Substitutions in a nanobody against a NUDIX hydrolase

Target, a NUDIX hydrolase: MSDQSGTKSIYSGRVVSLEVQDGKWEIVRHAPAVSILLQNESGELLCVKQFRHAVNAYTTEVPAGLIDAGETPEAAARRELQEEAGLDADMTLLTQFYSSPGFSDEELFIFKATNARESRLEMDEDEDIEVVWLRPETILSGLRDGSIKGSAATVTAALLALTGAPPASGMGAKVDQQGGDQQGRGQEGKGQEGRH

Starting nanobody, numbered sequentially along the chain: QVQLQESGGGLVQPGGSLRLSCAASGFTLSSYFNYWVRQAPEKGLEWVSTISHNGYYKYYKDSVKGRFTVSRDNAKNTLYLQMNSLKPEDAAQYYCATSDYSSSSIDYRGQGTQVTVSS

This is the structural model for those sequences.
Amino acid sequence: MSDQSGTKSIYSGRVVSLEVQDGKWEIVRHAPAVSILLQNESGELLCVKQFRHAVNAYTTEVPAGLIDAGETPEAAARRELQEEAGLDADMTLLTQFYSSPGFSDEELFIFKATNARESRLEMDEDEDIEVVWLRPETILSGLRDGSIKGSAATVTAALLALTGAPPASGMGAKVDQQGGDQQGRGQEGKGQEGRH
Amino acid sequence: QVQLQESGGGLVQPGGSLRLSCAASGFTLSSYFNYWVRQAPEKGLEWVSTISHNGYYKYYKDSVKGRFTVSRDNAKNTLYLQMNSLKPEDAAQYYCATSDYSSSSIDYRGQGTQVTVSS
């Protein structure tokens, strides 16, 4: 049952729920997801090929997944990379955006992976998932001519790889304009920056 | 400067209720995922609850599900934890925390507020 005035729950599933607000706004609720931009030394992006039932086709996409309970978005990105590709890496947020705000609240967080190394976690079952490495240009041209089917996160990652956009700033730098200096130092459980 | 200030702890009998508050200054809580964590004596830090940046997705440790409710008032830049049906095992120092997207650990915490559940 809906807990908001004017909102009616239509369906509640494992991955999405559907609600109607005020008798007219159809909203698909989908938890936020992470995606990983990882380039090898040749500049190729790590991608996975898999069958997507919603579009009835194999797609080529950067690794992605949902954020599990208790995870930070960065931890989720690390876990998804390990599960889908067998690699661990350091994660830095590049951008975040709504995937389809006309009807869904799904927000995508794209993390840049650096310092990749062999994972200690086992990869997920590899049935129906194939790891491929593709240059950003190849991804974009394949999307344009239809030889590759992809996702918004994959288009975004390919474009960011070509343009070199800087990572998003951390919380210490995301204060209002008055407190927007870069000198914030996060520390575990404390963190008074005694700058004088 | 970035600060988190927890309050609302205290002494309560088993079955009682408390509402914890966490006022943030120097940054906007709704730009990030926010967390409640707790630490009991002789125990490590334990995750309790998460609220997503947009406030719609809320997660709970299994042992508190149904008893605790996380919420956030964005206009006041304040995070809350409503704790009902408190048990002795809930006694701990409670901290609010946030991730800044630059590490997999929860880096920013306040000084905490003590919850004590007496028999």
């Amino acid at each position: 049952m809906s807990d908001q005035s004017g909102t009616k729950s239509i369906y509640s599933g494992r991955v999405v729920s559907l609600e109607v607000q005020d008798g007219k706004w159809e909203i698909v609720r989908h938890a936020p997801a992470v995606s990983i931009l990882l380039q090898n030394e040749s500049g190729e992006l790590l991608c996975v090929k898999q069958f997507r039932h919603a579009v009835n086709a194999y797609t080529t996409e950067v690794p992605a997944g949902l954020i599990d309970a208790g995870e930070t978005p960065e931890a989720a990105a690390r876990r998804e990379l390990q599960e889908e590709a067998g690699l661990d890496a350091d994660m830095t947020l590049l951008t975040q955006f709504y995937s389809s705000p006309g009807f869904s609240d799904e927000e995508l967080f794209i993390f840049k992976a650096t310092n990749a190394r062999e994972s200690r976690l086992e990869m997920d079952e590899d049935e129906d998932i194939e790891v491929v490495w593709l240059r950003p240009e190849t991804i974009l041209s394949g999307l344009r001519d239809g030889s590759i089917k992809g996702s918004a996160a994959t288009v975004t990652a390919a474009l960011l790889a070509l343009t070199g956009a800087p990572p998003a700033s951390g919380m210490g730098a995301k204060v209002d304009q008055q407190g927007g200096d870069q000198q914030g130092r996060g520390q575990e459980g404390k963190g008074q920056e005694g700058r004088h | 400067q970035v600060q988190l200030q927890e309050s609302g702890g205290g002494l309560v009998q088993p079955g009682g209720s408390l509402r914890l508050s966490c006022a943030a200054s120097g940054f906007t809580l709704s730009s990030y995922f926010n967390y409640w964590v707790r630490q009991a004596p002789e125990k490590g830090l334990e995750w309790v609850s998460t609220i997503s940046h947009n406030g719609y997705y809320k997660y709970y440790k299994d042992s508190v599900k149904g008893r605790f409710t996380v919420s956030r008032d964005n206009a006041k830049n304040t995070l809350y934890l409503q704790m009902n049906s408190l048990k002795p095992e809930d006694a701990a120092q409670y901290y609010c925390a946030t991730s800044d997207y630059s590490s997999s650990s929860i880096d920013y915490r306040g000084q905490g507020t003590q919850v004590t559940v007496s028999s």

All structures and binding outcomes here are computed predictions, and none has been measured experimentally.

Consequence of changing the binder's Tyr108 to Arg, in CDR3: predicted binding is about the same. The tyrosine rests against target Met171, whereas the arginine finds no lasting partner and the pose shifts. The contact seems dispensable, perhaps because other binder residues, including Phe27 and Tyr32, also meet Met171 in the starting complex. The starting sequence remains the working design.

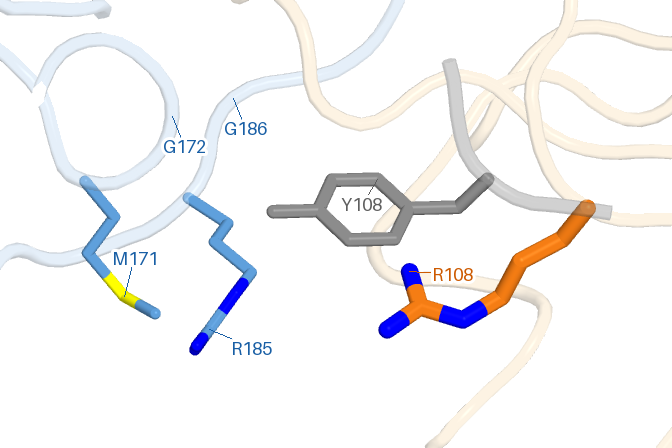
Tyr108 to Arg, with the old side chain in gray, the new one in orange and target residues, including Met171 and Gly172, in blue. Dashes in these pictures mark polar contacts in a single prediction; the text follows the consensus of the predictions, so the two can differ.

As a variant of the working design, Tyr56 to Asn in CDR2 is predicted to be a far stronger binder. The tyrosine lies against target Arg29, while the asparagine only grazes target Asp105. The gains appear elsewhere as the pose shifts: binder Asn54 hydrogen bonds to target Tyr98, and the backbone of binder Ser103 to target Thr72. Removing the bulky ring may let the nanobody settle into a better position. This variant becomes the working design.

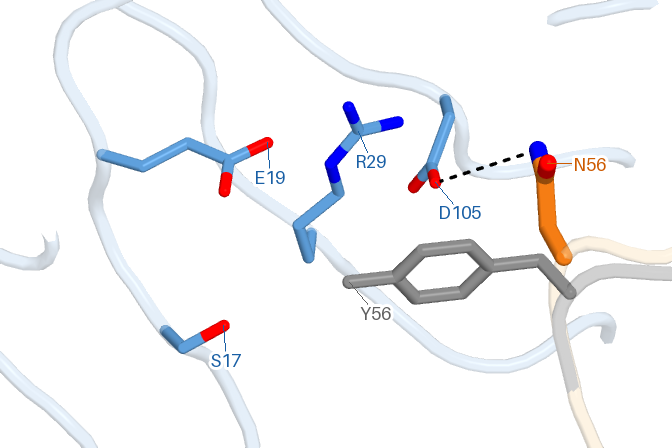
Tyr56 to Asn, with target Ser17, Glu19, Arg29 and Asp105.

The Phe33 to Leu variant, in CDR1, is expected to bind the target far worse. Phe33 sits against a nonpolar patch formed by target Pro32, Ile67 and Pro73, and with leucine the complex cannot be placed reliably. Leucine is also hydrophobic, so the patch probably needs the breadth and flat face of the ring. Phe33 stays.

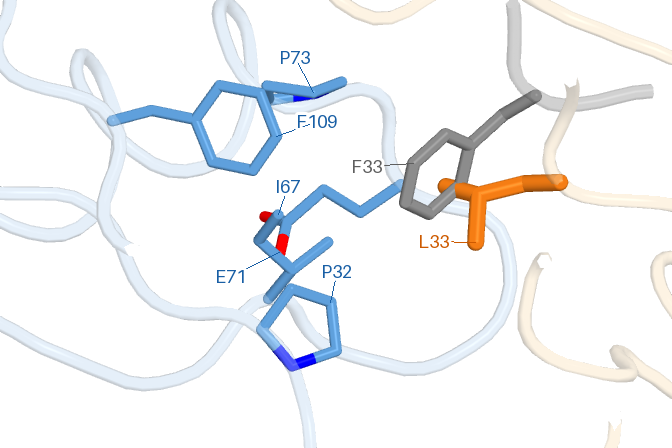
Phe33 to Leu, with target Pro32, Ile67, Pro73 and Phe109.

Note on Ser52 to Tyr, in CDR2: predicted binding drops sharply. The serine has no persistent contact with the target, yet the tyrosine leaves no trustworthy binding pose. There are no new contacts to inspect, but a large ring might crowd the interface or distort the loop carrying binder His53 and Tyr57. Ser52 is retained.

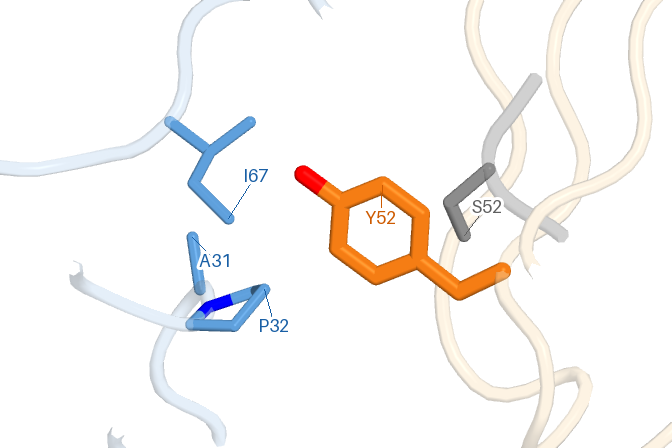
Ser52 to Tyr, with target Ala31, Pro32 and Ile67.

Consequence of Tyr101 to Phe, in CDR3: weakened binding in the prediction. Tyr101 nestles against target Pro73, Leu93, Phe109 and Phe111, and phenylalanine keeps most of this, trading Phe111 for Gln96. In the shifted pose, binder Val2 and Tyr59 gain contacts, but binder Tyr57 loses its hold on target Asp105. The hydroxyl may help set the ring's position, although it has no evident hydrogen bond to the target. The substitution is dropped.

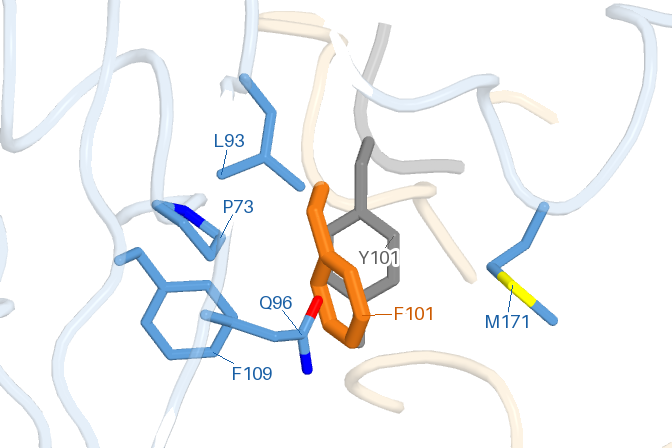
Tyr101 to Phe, with the old binder overlaid on the new pose beside target Pro73, Leu93, Gln96 and Phe109.

As a variant of the working design, Ile106 to Thr in CDR3 is modelled as a weaker binder. Isoleucine brushes target Gly70 and Thr72, while the smaller, more polar threonine makes no consistent contact. The pose moves, and a hydrogen bond from binder Tyr35 to the backbone of target Glu71 does not compensate. Side-chain reach may matter here, though such light contacts are thin evidence. The working design is unchanged.

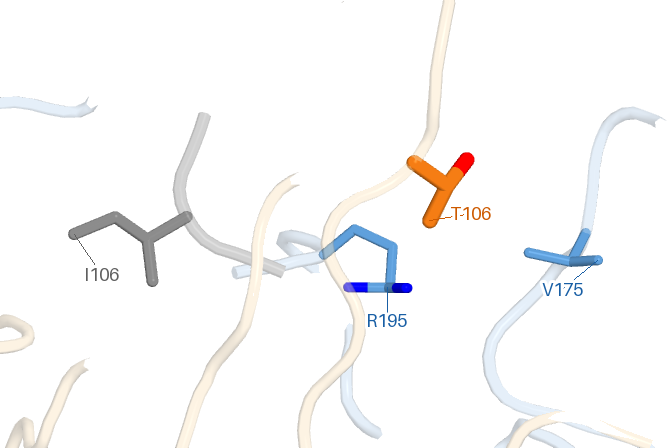
Ile106 to Thr, with the old binder overlaid on the new pose and target Val175 and Arg195 drawn.

The Tyr59 to Phe variant, in CDR2, is predicted to bind worse. Both rings lean on target Ala69, and as the pose shifts, binder Phe33 adds a contact with target Phe109. These contacts do not explain the cost of removing the hydroxyl. Tyr59 stays.

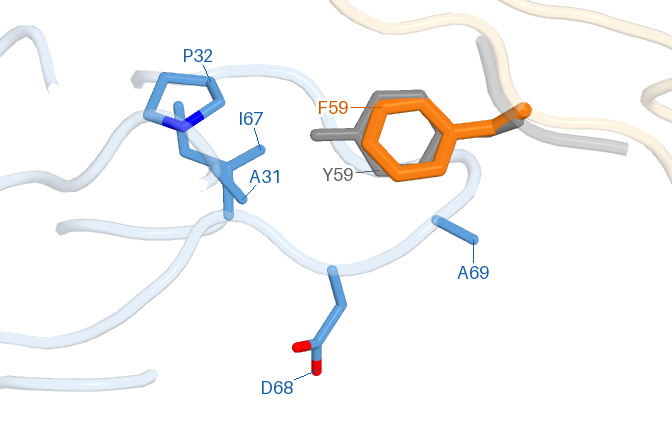
Tyr59 to Phe, with target Ile67, Asp68 and Ala69.

Note on Ser104 to Asn, in CDR3: computed binding goes down. The serine fits against Ala75 in a target helix, and its backbone hydrogen bonds to target Glu74. Asparagine meets target Arg78 instead. The shift also breaks the hydrogen bonds from the binder's Ser103 backbone to target Thr72 and from binder Tyr57 to the target's Ala31 backbone. A small side chain probably lets this loop lie close to the helix, and the serine is kept.

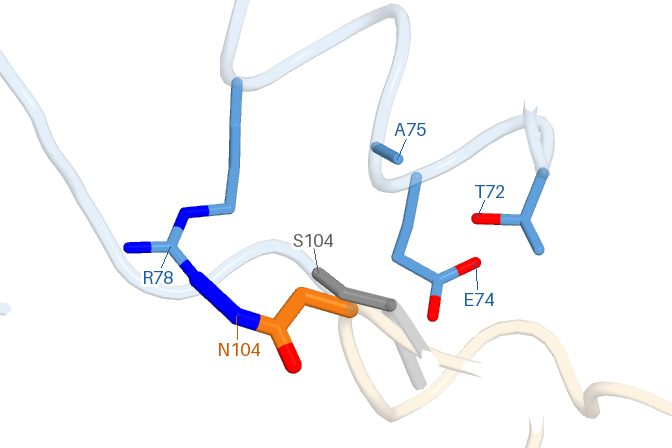
Ser104 to Asn, with target Thr72, Glu74, Ala75 and Arg78.

Consequence of Tyr101 to Arg, in CDR3: greatly weakened predicted binding. In an altered pose, arginine still touches target Leu93 and hydrogen bonds to target Gln96, but it gives up the tyrosine's packing with target Pro73, Phe109 and Phe111. A flexible, charged side chain seems a poor match for this hydrophobic surface. The milder loss with phenylalanine, which keeps the ring, supports that reading. Tyr101 stays.

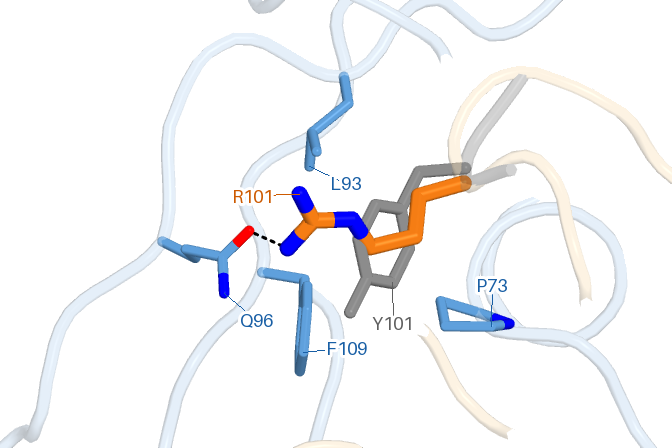
Tyr101 to Arg, with the old binder overlaid on the new pose beside target Pro73, Leu93, Gln96 and Phe109.

As a variant of the working design, Ser102 to His in CDR3 is expected to be a weaker binder. Serine skims target Glu74 and Met91, and histidine does much the same while also brushing target Thr92. The pose shifts, perhaps to accommodate the ring, but the contacts offer no clear cause for the loss. The substitution is set aside.

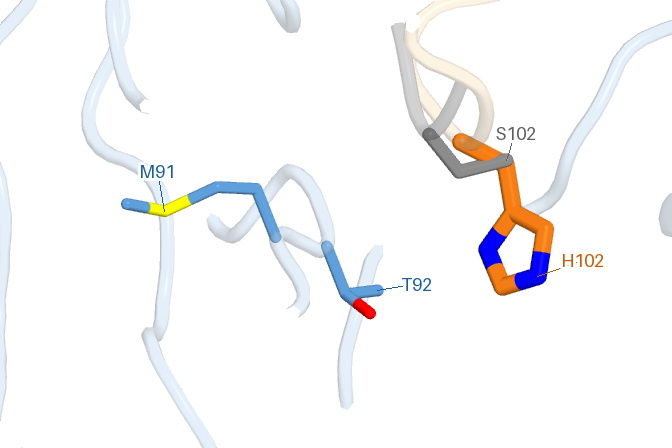
Ser102 to His, with the old binder overlaid on the new pose beside target Met91 and Thr92.

The Tyr57 to Ile variant, in CDR2, binds worse in the prediction. Tyr57 lies along target His30, Ala31, Pro32 and Asp105, hydrogen bonding to Asp105 and to the backbone of His30 and Ala31. Isoleucine, shorter and without a polar group, keeps only the Pro32 contact. In the shifted pose, binder Tyr35 and Tyr59 bond to the target backbone at Glu71 and Ile67 respectively, apparently too little to replace what is lost. Tyr57 is retained.

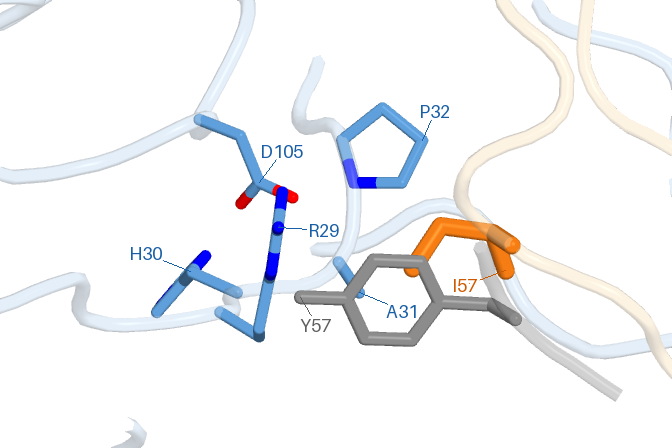
Tyr57 to Ile, with target His30, Ala31, Pro32 and Asp105.

Note on Ser103 to Thr, in CDR3: predicted binding roughly stays put. Both residues hydrogen bond to target Thr72 through their backbone, which may be why the added methyl group matters little. As the pose adjusts, binder Phe33 gains contact with target Phe109, and binder Tyr57 loses its bond to the backbone of target Ala31. The working design keeps serine.

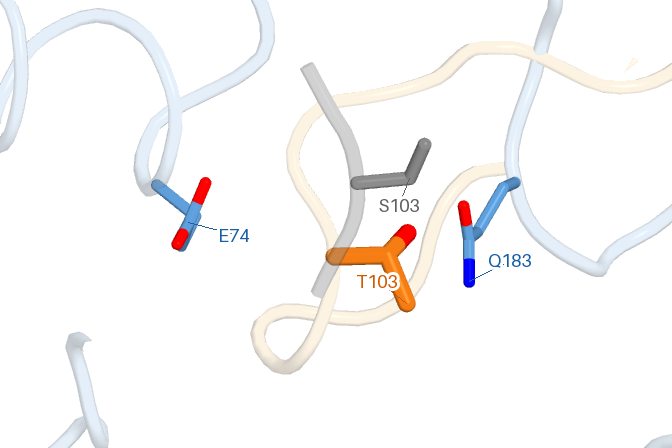
Ser103 to Thr, with target Glu74 and Gln183.

Consequence of Ser102 to Tyr, in CDR3: weakened binding, as modelled. The serine's faint contacts with target Glu74 and Met91 give way to packing against target Thr92 and Ala173. The pose moves, bringing binder Phe33 onto target Phe109 but costing binder Tyr57 its bond to the target's Ala31 backbone. Together with the histidine result, this suggests that bulk here disturbs the fit even when it adds contacts. Ser102 stays.

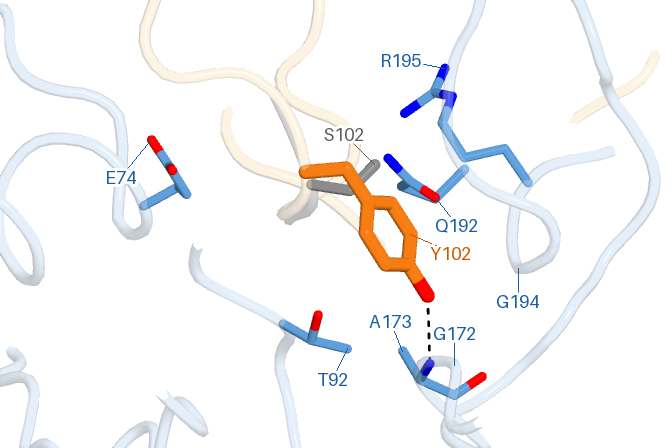
Ser102 to Tyr, with target residues including Glu74, Thr92 and Ala173.

As a variant of the working design, His53 to Tyr in CDR2 is computed to be a weaker binder. Either side chain hydrogen bonds to target Glu107 and presses against Glu107 and Phe109 on a target strand. The differences lie nearby: binder Phe33 exchanges target Ile67 for Phe109, while binder Tyr57 loses its packing with target His30 and its bond to the Ala31 backbone, gaining one to the Asp105 backbone. The larger ring may preserve its own contacts by displacing its neighbours. His53 is kept.

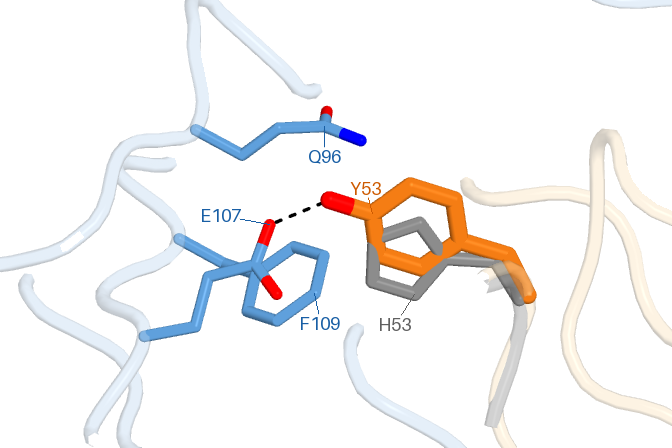
His53 to Tyr, with the old binder overlaid on the new pose beside target Gln96, Glu107 and Phe109.

The Ile106 to Tyr variant, in CDR3, is predicted to bind the target better. Where isoleucine only grazes target Gly70 and Thr72, tyrosine hydrogen bonds to the Gly70 backbone in a shifted pose. Glycine leaves its backbone accessible, and a long side chain with a polar tip seems suited to reaching it. Threonine also carries a hydroxyl but is presumably too short. Tyr106 joins Asn56 in the working design.

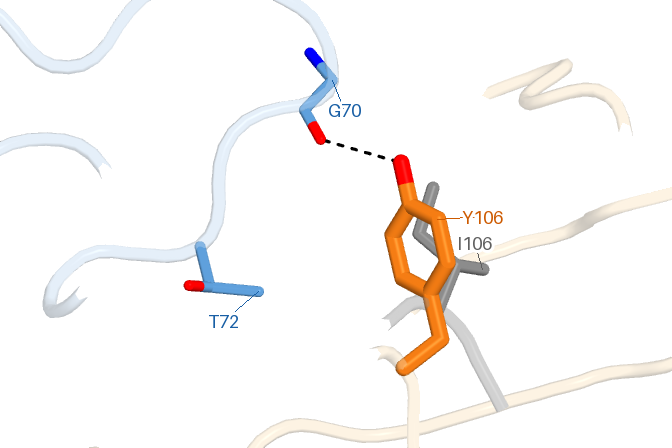
Ile106 to Tyr, with target Gly70 and Thr72.

Note on Tyr57 to Arg, in CDR2: expected binding goes down. Arginine preserves the packing along target His30, Ala31 and Pro32 and the bond to the His30 backbone, and it also reaches target Arg29. Despite its positive charge, it loses the tyrosine's contact with target Asp105, and the shifted pose lacks the bond between the binder's Ser103 backbone and target Thr72. Isoleucine loses Asp105 too, suggesting that tyrosine's rigid ring and hydroxyl suit this site particularly well. Tyr57 stays.

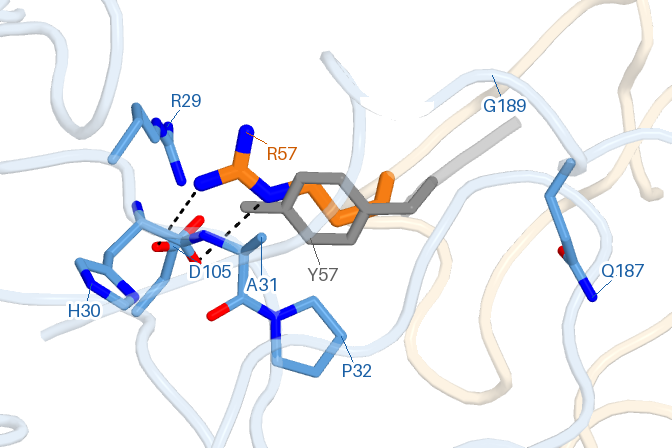
Tyr57 to Arg, with target Arg29, His30, Ala31, Pro32 and Asp105.

Consequence of Ser99 to Arg, in CDR3: severely weakened binding in the prediction. Serine sits against target Thr72, and with arginine no dependable arrangement of the complex emerges. There is probably too little room for a long, charged side chain, though the clash cannot be confirmed without a reliable pose. The substitution is dropped.

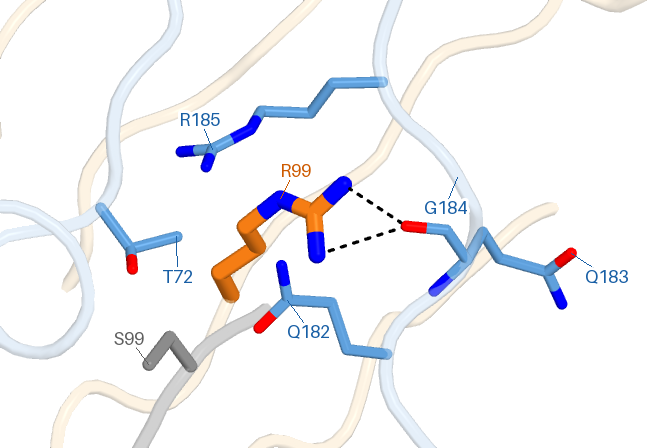
Ser99 to Arg, with target residues including Thr72, Gln182 and Gln183.

The best design carries Tyr56 to Asn and Ile106 to Tyr. It is predicted to bind far better than the starting nanobody, and its interface is modelled with confidence.

Final sequence: QVQLQESGGGLVQPGGSLRLSCAASGFTLSSYFNYWVRQAPEKGLEWVSTISHNGNYKYYKDSVKGRFTVSRDNAKNTLYLQMNSLKPEDAAQYYCATSDYSSSSYDYRGQGTQVTVSS

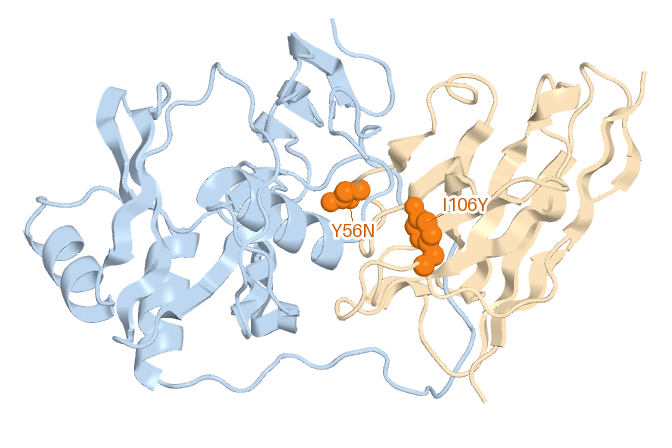
The whole final complex, with the target in pale blue, the binder in pale orange and the substituted side chains, Asn56 and Tyr106, as orange spheres.

The predictions favor a binder that covers this target's hydrophobic surface with aromatic rings: Phe33 against target Pro32, Ile67, Pro73 and Phe109, and Tyr101 against target Pro73, Leu93 and Phe109. Around that core, they favor side chains that place hydrogen bonds precisely. Binder Tyr57 links the target's His30 backbone with Asp105, binder His53 and Asn54 engage target Glu107, and Asn54 also reaches target Tyr98. At binder position 106, a long side chain with a polar tip is favored for reaching the target's Gly70 backbone, while at position 56 the smaller asparagine does far better than tyrosine.

Small residues are favored at binder positions 52, 99, 102 and 104, probably because they let the loops approach closely, including the CDR3 backbone that bonds to target Thr72 and Glu74. Threonine at binder position 103 and arginine at 108 are tolerated without clear gain. The changes to avoid, on these predictions, are adding bulk at the small positions or at His53, replacing the rings at 33, 57 or 101 with nonaromatic side chains, shortening the side chain at 106, and removing the hydroxyl from Tyr59 or Tyr101.